The binder covers a surface of a DUF1643 domain-containing protein from Staphylococcaceae where short helical stretches and loops present a mixture of hydrophobic, polar and charged side chains. The binder itself is a helical minibinder of 81 residues. All structures and binding effects described here are inferred by computation, not observed in experiments.

Target sequence: MENITNTLVTTAIFDEKRTHRYLLTKTWDSEKQTLTIITMYPHYDGILNIDLTTQLIMNKVSEMDAFGSIYFVNLYSNITTPINLKHLEENAYDNHTNIQIMKAVKESDEVILAWGAYAKKPVVEARVNEVLEMLKPHKKKIKKLINPATNEIMHPLNPKARQKWILN

Starting binder sequence: HRFSADDDLLQALLDSLDDDTLPRFAKRAGMSSSVYRLLRAFRRGGNPDDIFEREDFDDDDDDDLEIFFMDMESDFDRRRR

A model of the two together, with the target as the first chain:
């Protein structure tokens, strides 16, 4: 019989009204590297709830062994915006969204783009291009969760990503 | 084949959709009839490997499922807030 113990520290940065979640961090080994992952939008206004997307990312990244911390940031930080992205509110993100993305990118050892096929929709295209432009100084640490057949960025809920992550 | 905890949560989210919402999200994602039938079987306790490990799905089928799952998760999370 073996008794194994570990600690998971969760932190988050919200705006005052808890309308925006700018950053979620999960740290289980401070001696290992830090990964930033950029997805589409946050799911919760708290820090204890674990949504399916966060669970998928934690399970995949913890298997990699190189990382002991994940910084979760998003193209859109407003947790109350419309879900299907057909109708984005003008307050879907703000300057603090961009500041926290860039701070997370700067502080981490690697960055994974994982926002998925919704990013191909015209309503999202301008925001994707804005973030890609902001990321240019950090190009060497940026990888994409890709479909190897199309070289397009997947979301962790993509069936291929559910099976295996391919990072380029 | 045993389901993982991730598959159990995905199934629970899928079960939370009613008979009007499920096909509406599938249609919005552009999901084919064959993929939709497998999703319905998975919802009723089918083997997740029938959805996640199928080699005969093309890349459009996978993108449609991705969008469907993203919309489903967001709908569930919004209702919880």
């Amino acid at each position: 019989m073996e008794n194994i113990t570990n600690t998971l520290v969760t932190t988050a940065i919200f705006d005052e009204k808890r309308t925006h979640r700018y950053l979620l961090t999960k740290t289980w080994d401070s001696e290992k590297q830090t990964l930033t992952i950029i997805t589409m939008y946050p799911h919760y206004d708290g820090i204890l709830n674990i949504d399916l997307t966060t669970q998928l990312i934690m399970n995949k990244v913890s298997e990699m062994d190189a990382f002991g911390s994940i910084y979760f940031v998003n193209l859109y930080s407003n947790i109350t915006t419309p879900i299907n992205l057909k109708h984005l509110e003008e307050n879907a993100y703000d300057n603090h969204t961009n500041i926290q993305i860039m701070k997370a990118v700067k502080e981490s050892d690697e960055v994974i783009l994982a926002w998925g096929a919704y990013a191909k929709k015209p309503v999202v295209e301008a925001r994707v291009n804005e973030v890609l432009e902001m990321l240019k100084p950090h190009k060497k640490k940026i990888k994409k969760l890709i479909n190897p057949a199309t070289n397009e960025i997947m979301h962790p809920l993509n069936p291929k990503a559910r099976q295996k992550w391919i990072l380029n | 084949h045993r389901f993982s905890a991730d598959d159990d949560l995905l199934q629970a989210l899928l079960d939370s959709l009613d008979d009007d919402t499920l096909p509406r999200f599938a249609k919005r994602a552009g999901m084919s009839s064959s993929v939709y039938r497998l999703l319905r079987a998975f919802r009723r306790g089918g083997n997740p490997d029938d959805i996640f490990e199928r080699e005969d799905f093309d890349d459009d089928d996978d993108d449609d499922l991705e969008i469907f799952f993203m919309d489903m998760e967001s709908d569930f999370d919004r209702r919880r807030r």

The binder's fifth helix supplies most of the interface, running from target K160 past Y118 to H43 and Y44, while its first helix lies against target L52, Q55 and L56. Substitutions always refer to the binder, and each variant is built on and compared with the best design so far, initially the starting sequence.

F52->M/F76->Y is expected to reduce affinity sharply. Binder F52, in the fourth helix, rests against target P159 and R162 and makes a backbone hydrogen bond to Q163, while F76 has no persistent target contact. The variant cannot be placed reliably on the target. Flexible methionine may be a poor substitute for a flat ring, but the effects of the two substitutions cannot be separated.

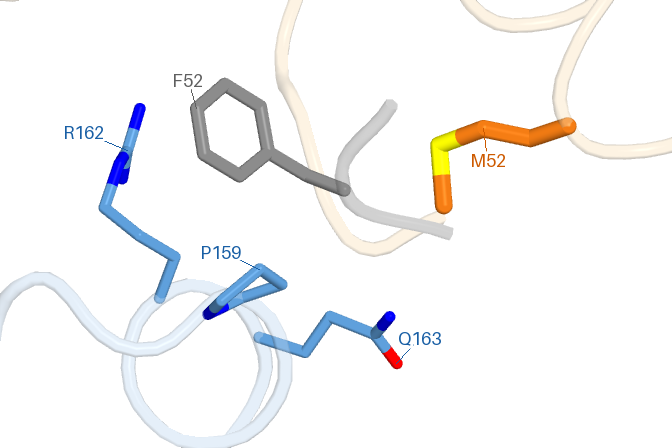
F52->M near target P159, R162 and Q163, with the variant overlaid on the earlier pose, the old side chain gray, the new one orange and target residues blue. In every panel, a dashed line is a polar contact in that particular model; the text goes by what most predictions agree on, which may be fewer bonds.

With R28->Y/D71->L, predicted affinity falls steeply. Binder R28, in the second helix, touches target N84, and D71, in the fifth, hydrogen-bonds to target Y118. Leucine cannot form that bond, which may contribute, although the binding mode becomes uncertain and either change could be responsible.

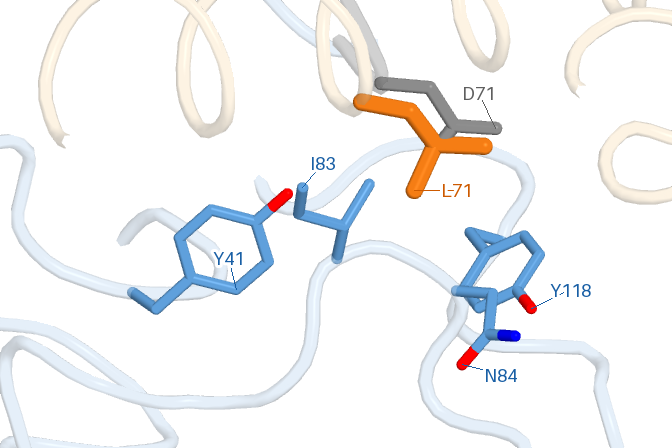
D71->L with target Y41, I83, N84 and Y118.

D62->L underperforms in silico. Leucine keeps the contact with target P159 and lies against K160, but gives up the aspartate's salt bridge to that lysine. Binder D6 also loses its hydrogen bonds to target Q55 and N59. Charge pairing appears to be worth more here than added hydrophobic surface.

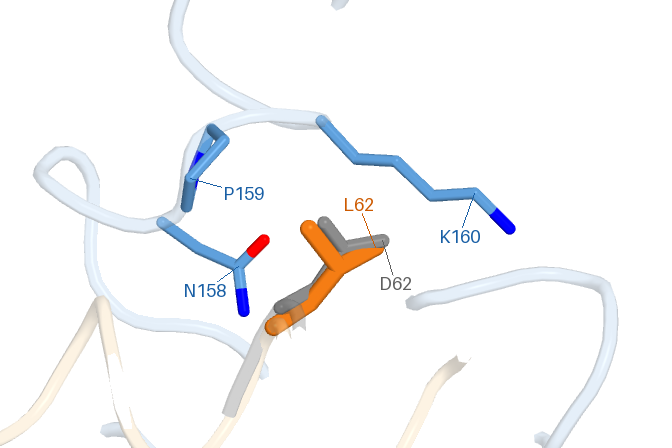
D62->L with target N158, P159 and K160.

D59->P produces a large predicted loss. At the start of the fifth helix, binder D59 hydrogen-bonds to target N147, touches T150 and forms a salt bridge with K160. Proline can make neither polar interaction and restricts the backbone, but no dependable complex emerges to show what goes wrong in this sequence.

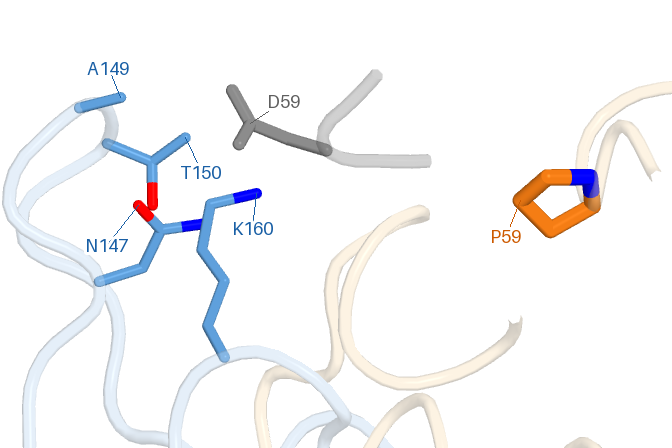
D59->P, overlaid on the earlier pose, with target N147, A149, T150 and K160.

Predicted affinity decreases greatly for F69->L/E73->Y, and the binder's position is left unresolved. Binder F69 lies against target L157, while E73 accepts hydrogen bonds from the backbone of target L52 and T53 and from the T53 side chain. A bulky tyrosine is unlikely to reproduce that arrangement, though the smaller side chain at binder position 69 may also matter.

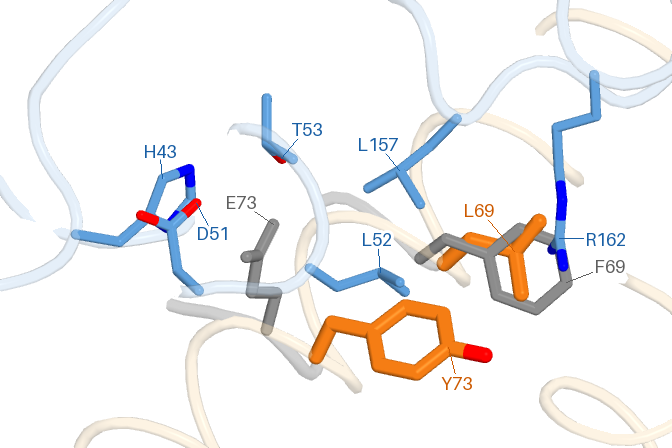
F69->L/E73->Y with target H43, D51, L52, T53 and L157.

D58->T is expected to enhance affinity and becomes the best design so far. Neither aspartate nor threonine makes a lasting target contact from this loop before the fifth helix, so direct contacts do not explain the gain. Removing a charge from a very acidic stretch of the binder may favor its bound conformation.

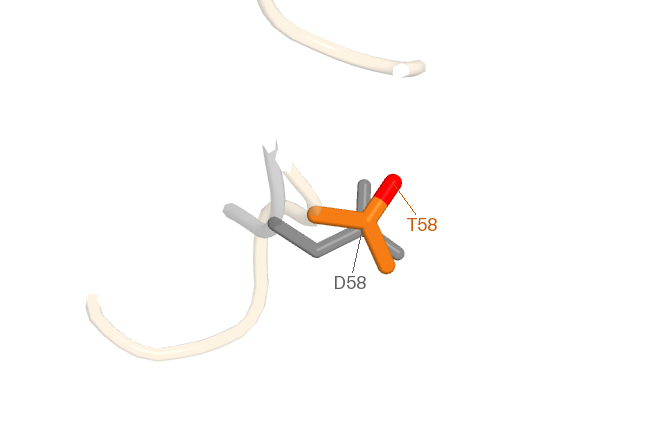
D58->T, with no target residue close enough to be drawn.

On this background, I67->M/D71->S underperforms by a wide margin in silico. Binder I67 sits against target A117 and Y118, and D71 touches I83 and hydrogen-bonds to Y118. A more flexible chain at one position and a shorter one at the other could loosen the fit around this tyrosine. Without a reliable model of the complex, neither can be singled out.

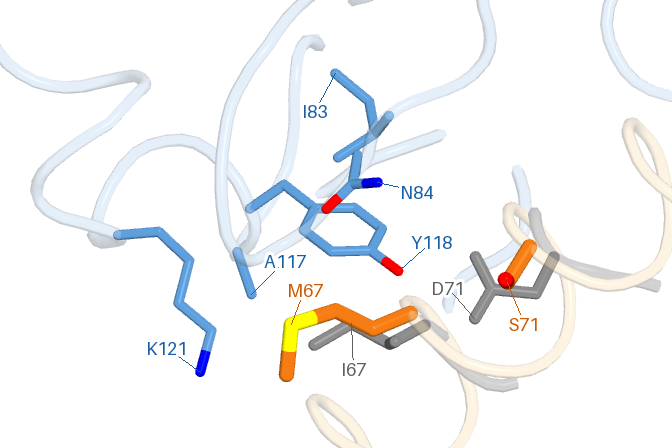
I67->M/D71->S with target I83, N84, A117 and Y118.

For E66->A, predicted affinity drops sharply. Binder E66 reaches in beside target G116 and hydrogen-bonds to N158 and to the backbone of A117 and H155. Alanine removes the carboxylate behind these bonds, and the variant has no well-defined placement, suggesting that the glutamate anchors the helix.

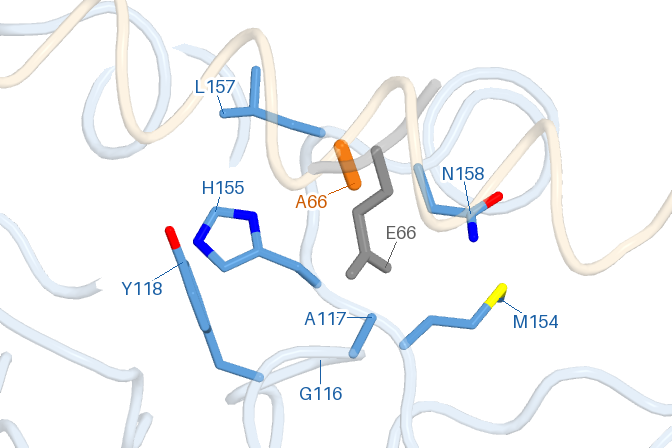
E66->A with target G116, A117, H155 and N158.

L65->T also gives a large predicted loss. Threonine still touches target P159, but binder F52 loses its contacts with target R162 and Q163, and D6 its bond to Q55. Smaller, more polar and less suited to a helix than leucine, threonine may weaken the packing that supports this part of the interface.

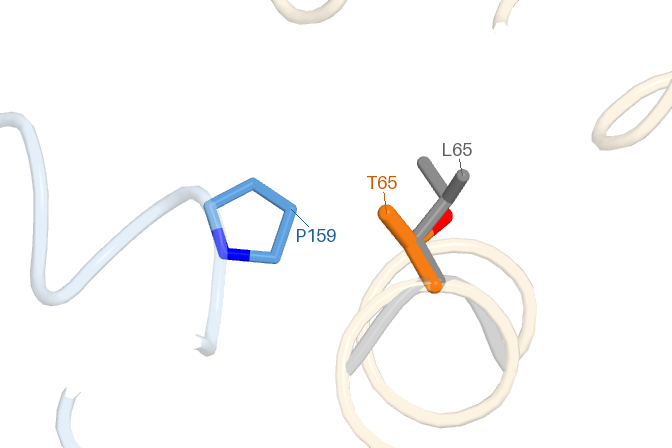
L65->T with target P159.

D7->Y is expected to reduce affinity. In the binder's first helix, the salt bridge to target R162 gives way to simple packing against it, and binder R78 loses its bonds to the backbone of target T80 and T81. The ring apparently does not compensate for the missing charge.

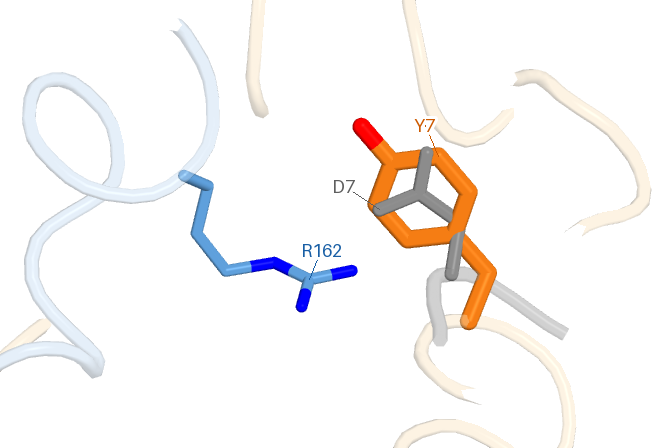
D7->Y with target R162.

E73->D lowers predicted affinity substantially. Aspartate keeps the hydrogen bonds to target L52 and T53 and remains near the like-charged D51, but no longer packs against T53. Binder D6 loses its bond to target Q55, and R78 its bonds to T80 and T81. The shorter side chain may hold its own bonds only by shifting the binder at the expense of others.

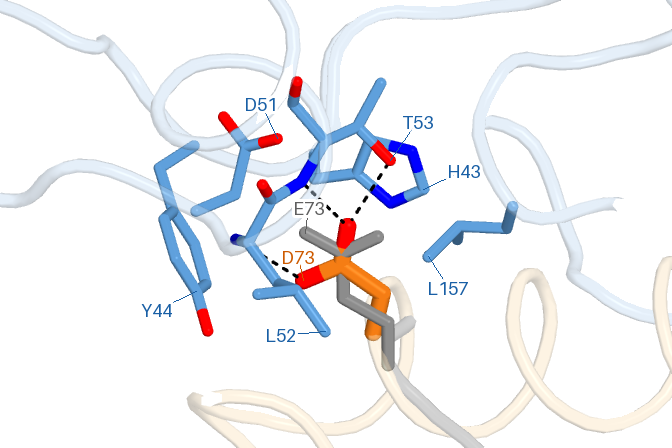
E73->D with target H43, D51, L52 and T53.

D63->N/F69->Y causes a large predicted loss. Asparagine stays against target A117 and avoids the like-charge pairing with E152, but lacks the salt bridge to K120 and the hydrogen bond to N158. Tyrosine keeps the contact with target L157, while binder F52 loses its packing on P159 and R162. The missing polar interactions are a plausible cause, though the added hydroxyl is not tested separately.

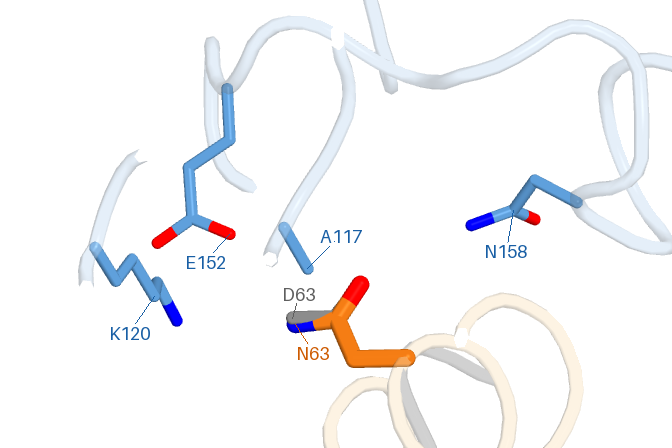
D63->N with target A117, K120, E152 and N158.

E66->S is expected to reduce affinity greatly and, like alanine, yields no trustworthy bound arrangement. A short, neutral hydroxyl probably cannot reach or satisfy the target groups at A117, H155 and N158. Both replacements point to a need for glutamate's length and charge.

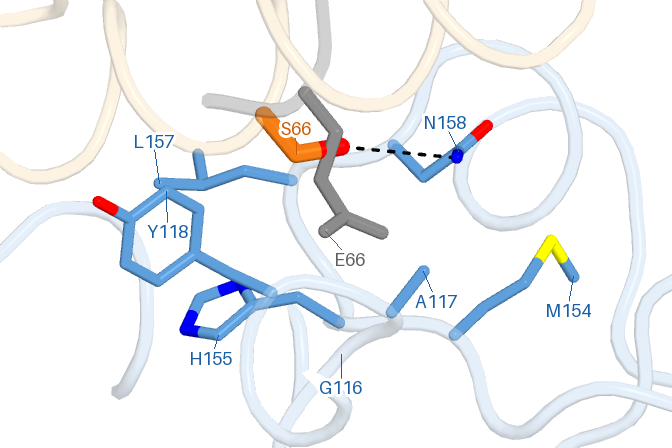
E66->S with target G116, A117, H155 and N158.

With S74->Y, predicted affinity decreases. Serine touches target I83, and tyrosine adds packing on Y41 and T81 and a hydrogen bond to the T81 backbone. However, binder R78 loses its backbone bonds to target T80 and T81. The ring may compete with the arginine for this loop, so its new contacts bring no net benefit.

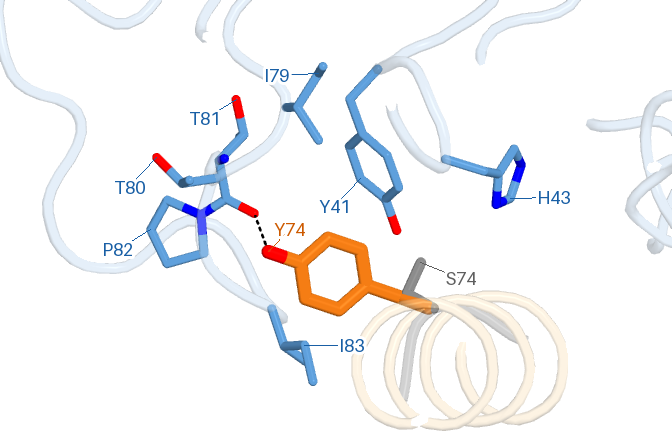
S74->Y with target Y41, T80, T81 and I83.

D59->P/D77->L outperforms the best design so far in silico and is carried forward. Proline keeps the contact with target T150 but loses the polar links to N147 and K160. Leucine gives up a hydrogen bond to target H43 while still lying against H43 and Y44, whose rings may suit a hydrophobic partner. Binder R2 and F3 gain contacts with target R162 and N59, respectively. Proline alone was strongly unfavorable in the starting sequence, so its effect may depend on the neighboring T58, or L77 may outweigh its cost; these variants do not distinguish the two.

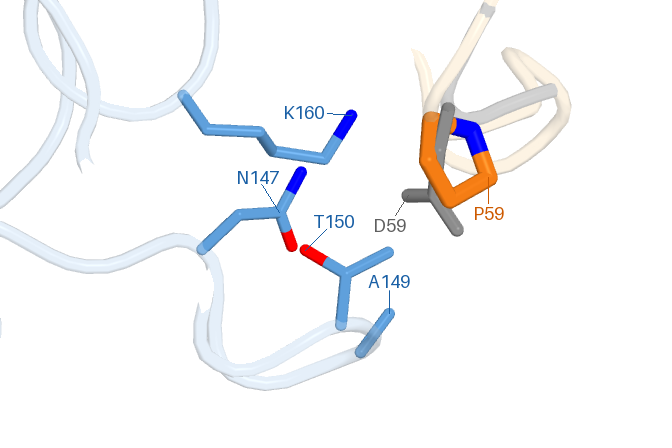
D59->P with target N147, A149, T150 and K160.

The best design overall carries D58->T/D59->P/D77->L. Its predicted affinity is far higher than that of the starting design, and its interface is modelled with confidence.

Final binder sequence: HRFSADDDLLQALLDSLDDDTLPRFAKRAGMSSSVYRLLRAFRRGGNPDDIFEREDFTPDDDDDLEIFFMDMESDFLRRRR

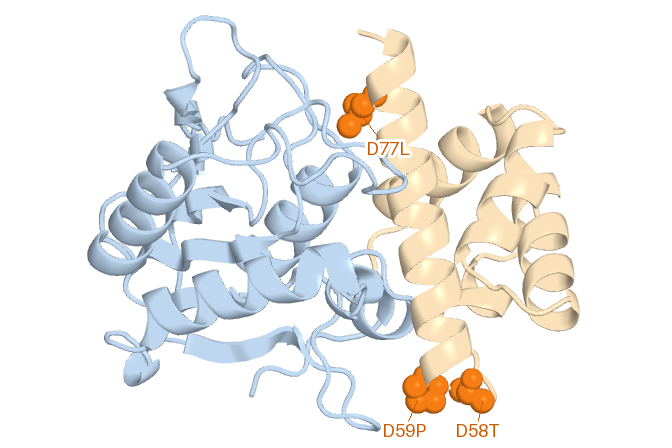
The final complex, with the target pale blue, the binder pale orange and side chains that differ from the start shown as orange spheres.

For this target, the predictions favor a helix anchored by binder glutamates: E66 against the backbone of target A117 and H155, and E73 against that of L52 and T53. Shortening either is strongly disfavored. They also favor acidic binder residues at positions 7 and 62, facing target R162 and K160, leucine at 65 against P159, and a small residue at 74 that leaves room for R78. Evidence from paired substitutions more tentatively supports keeping binder F52, D63, I67, F69 and D71. Threonine at binder position 58 is favored, as are proline at 59 and leucine at 77 when added together on that background. The main changes to avoid are trading a salt bridge for hydrophobic bulk and adding contacts that displace existing hydrogen bonds.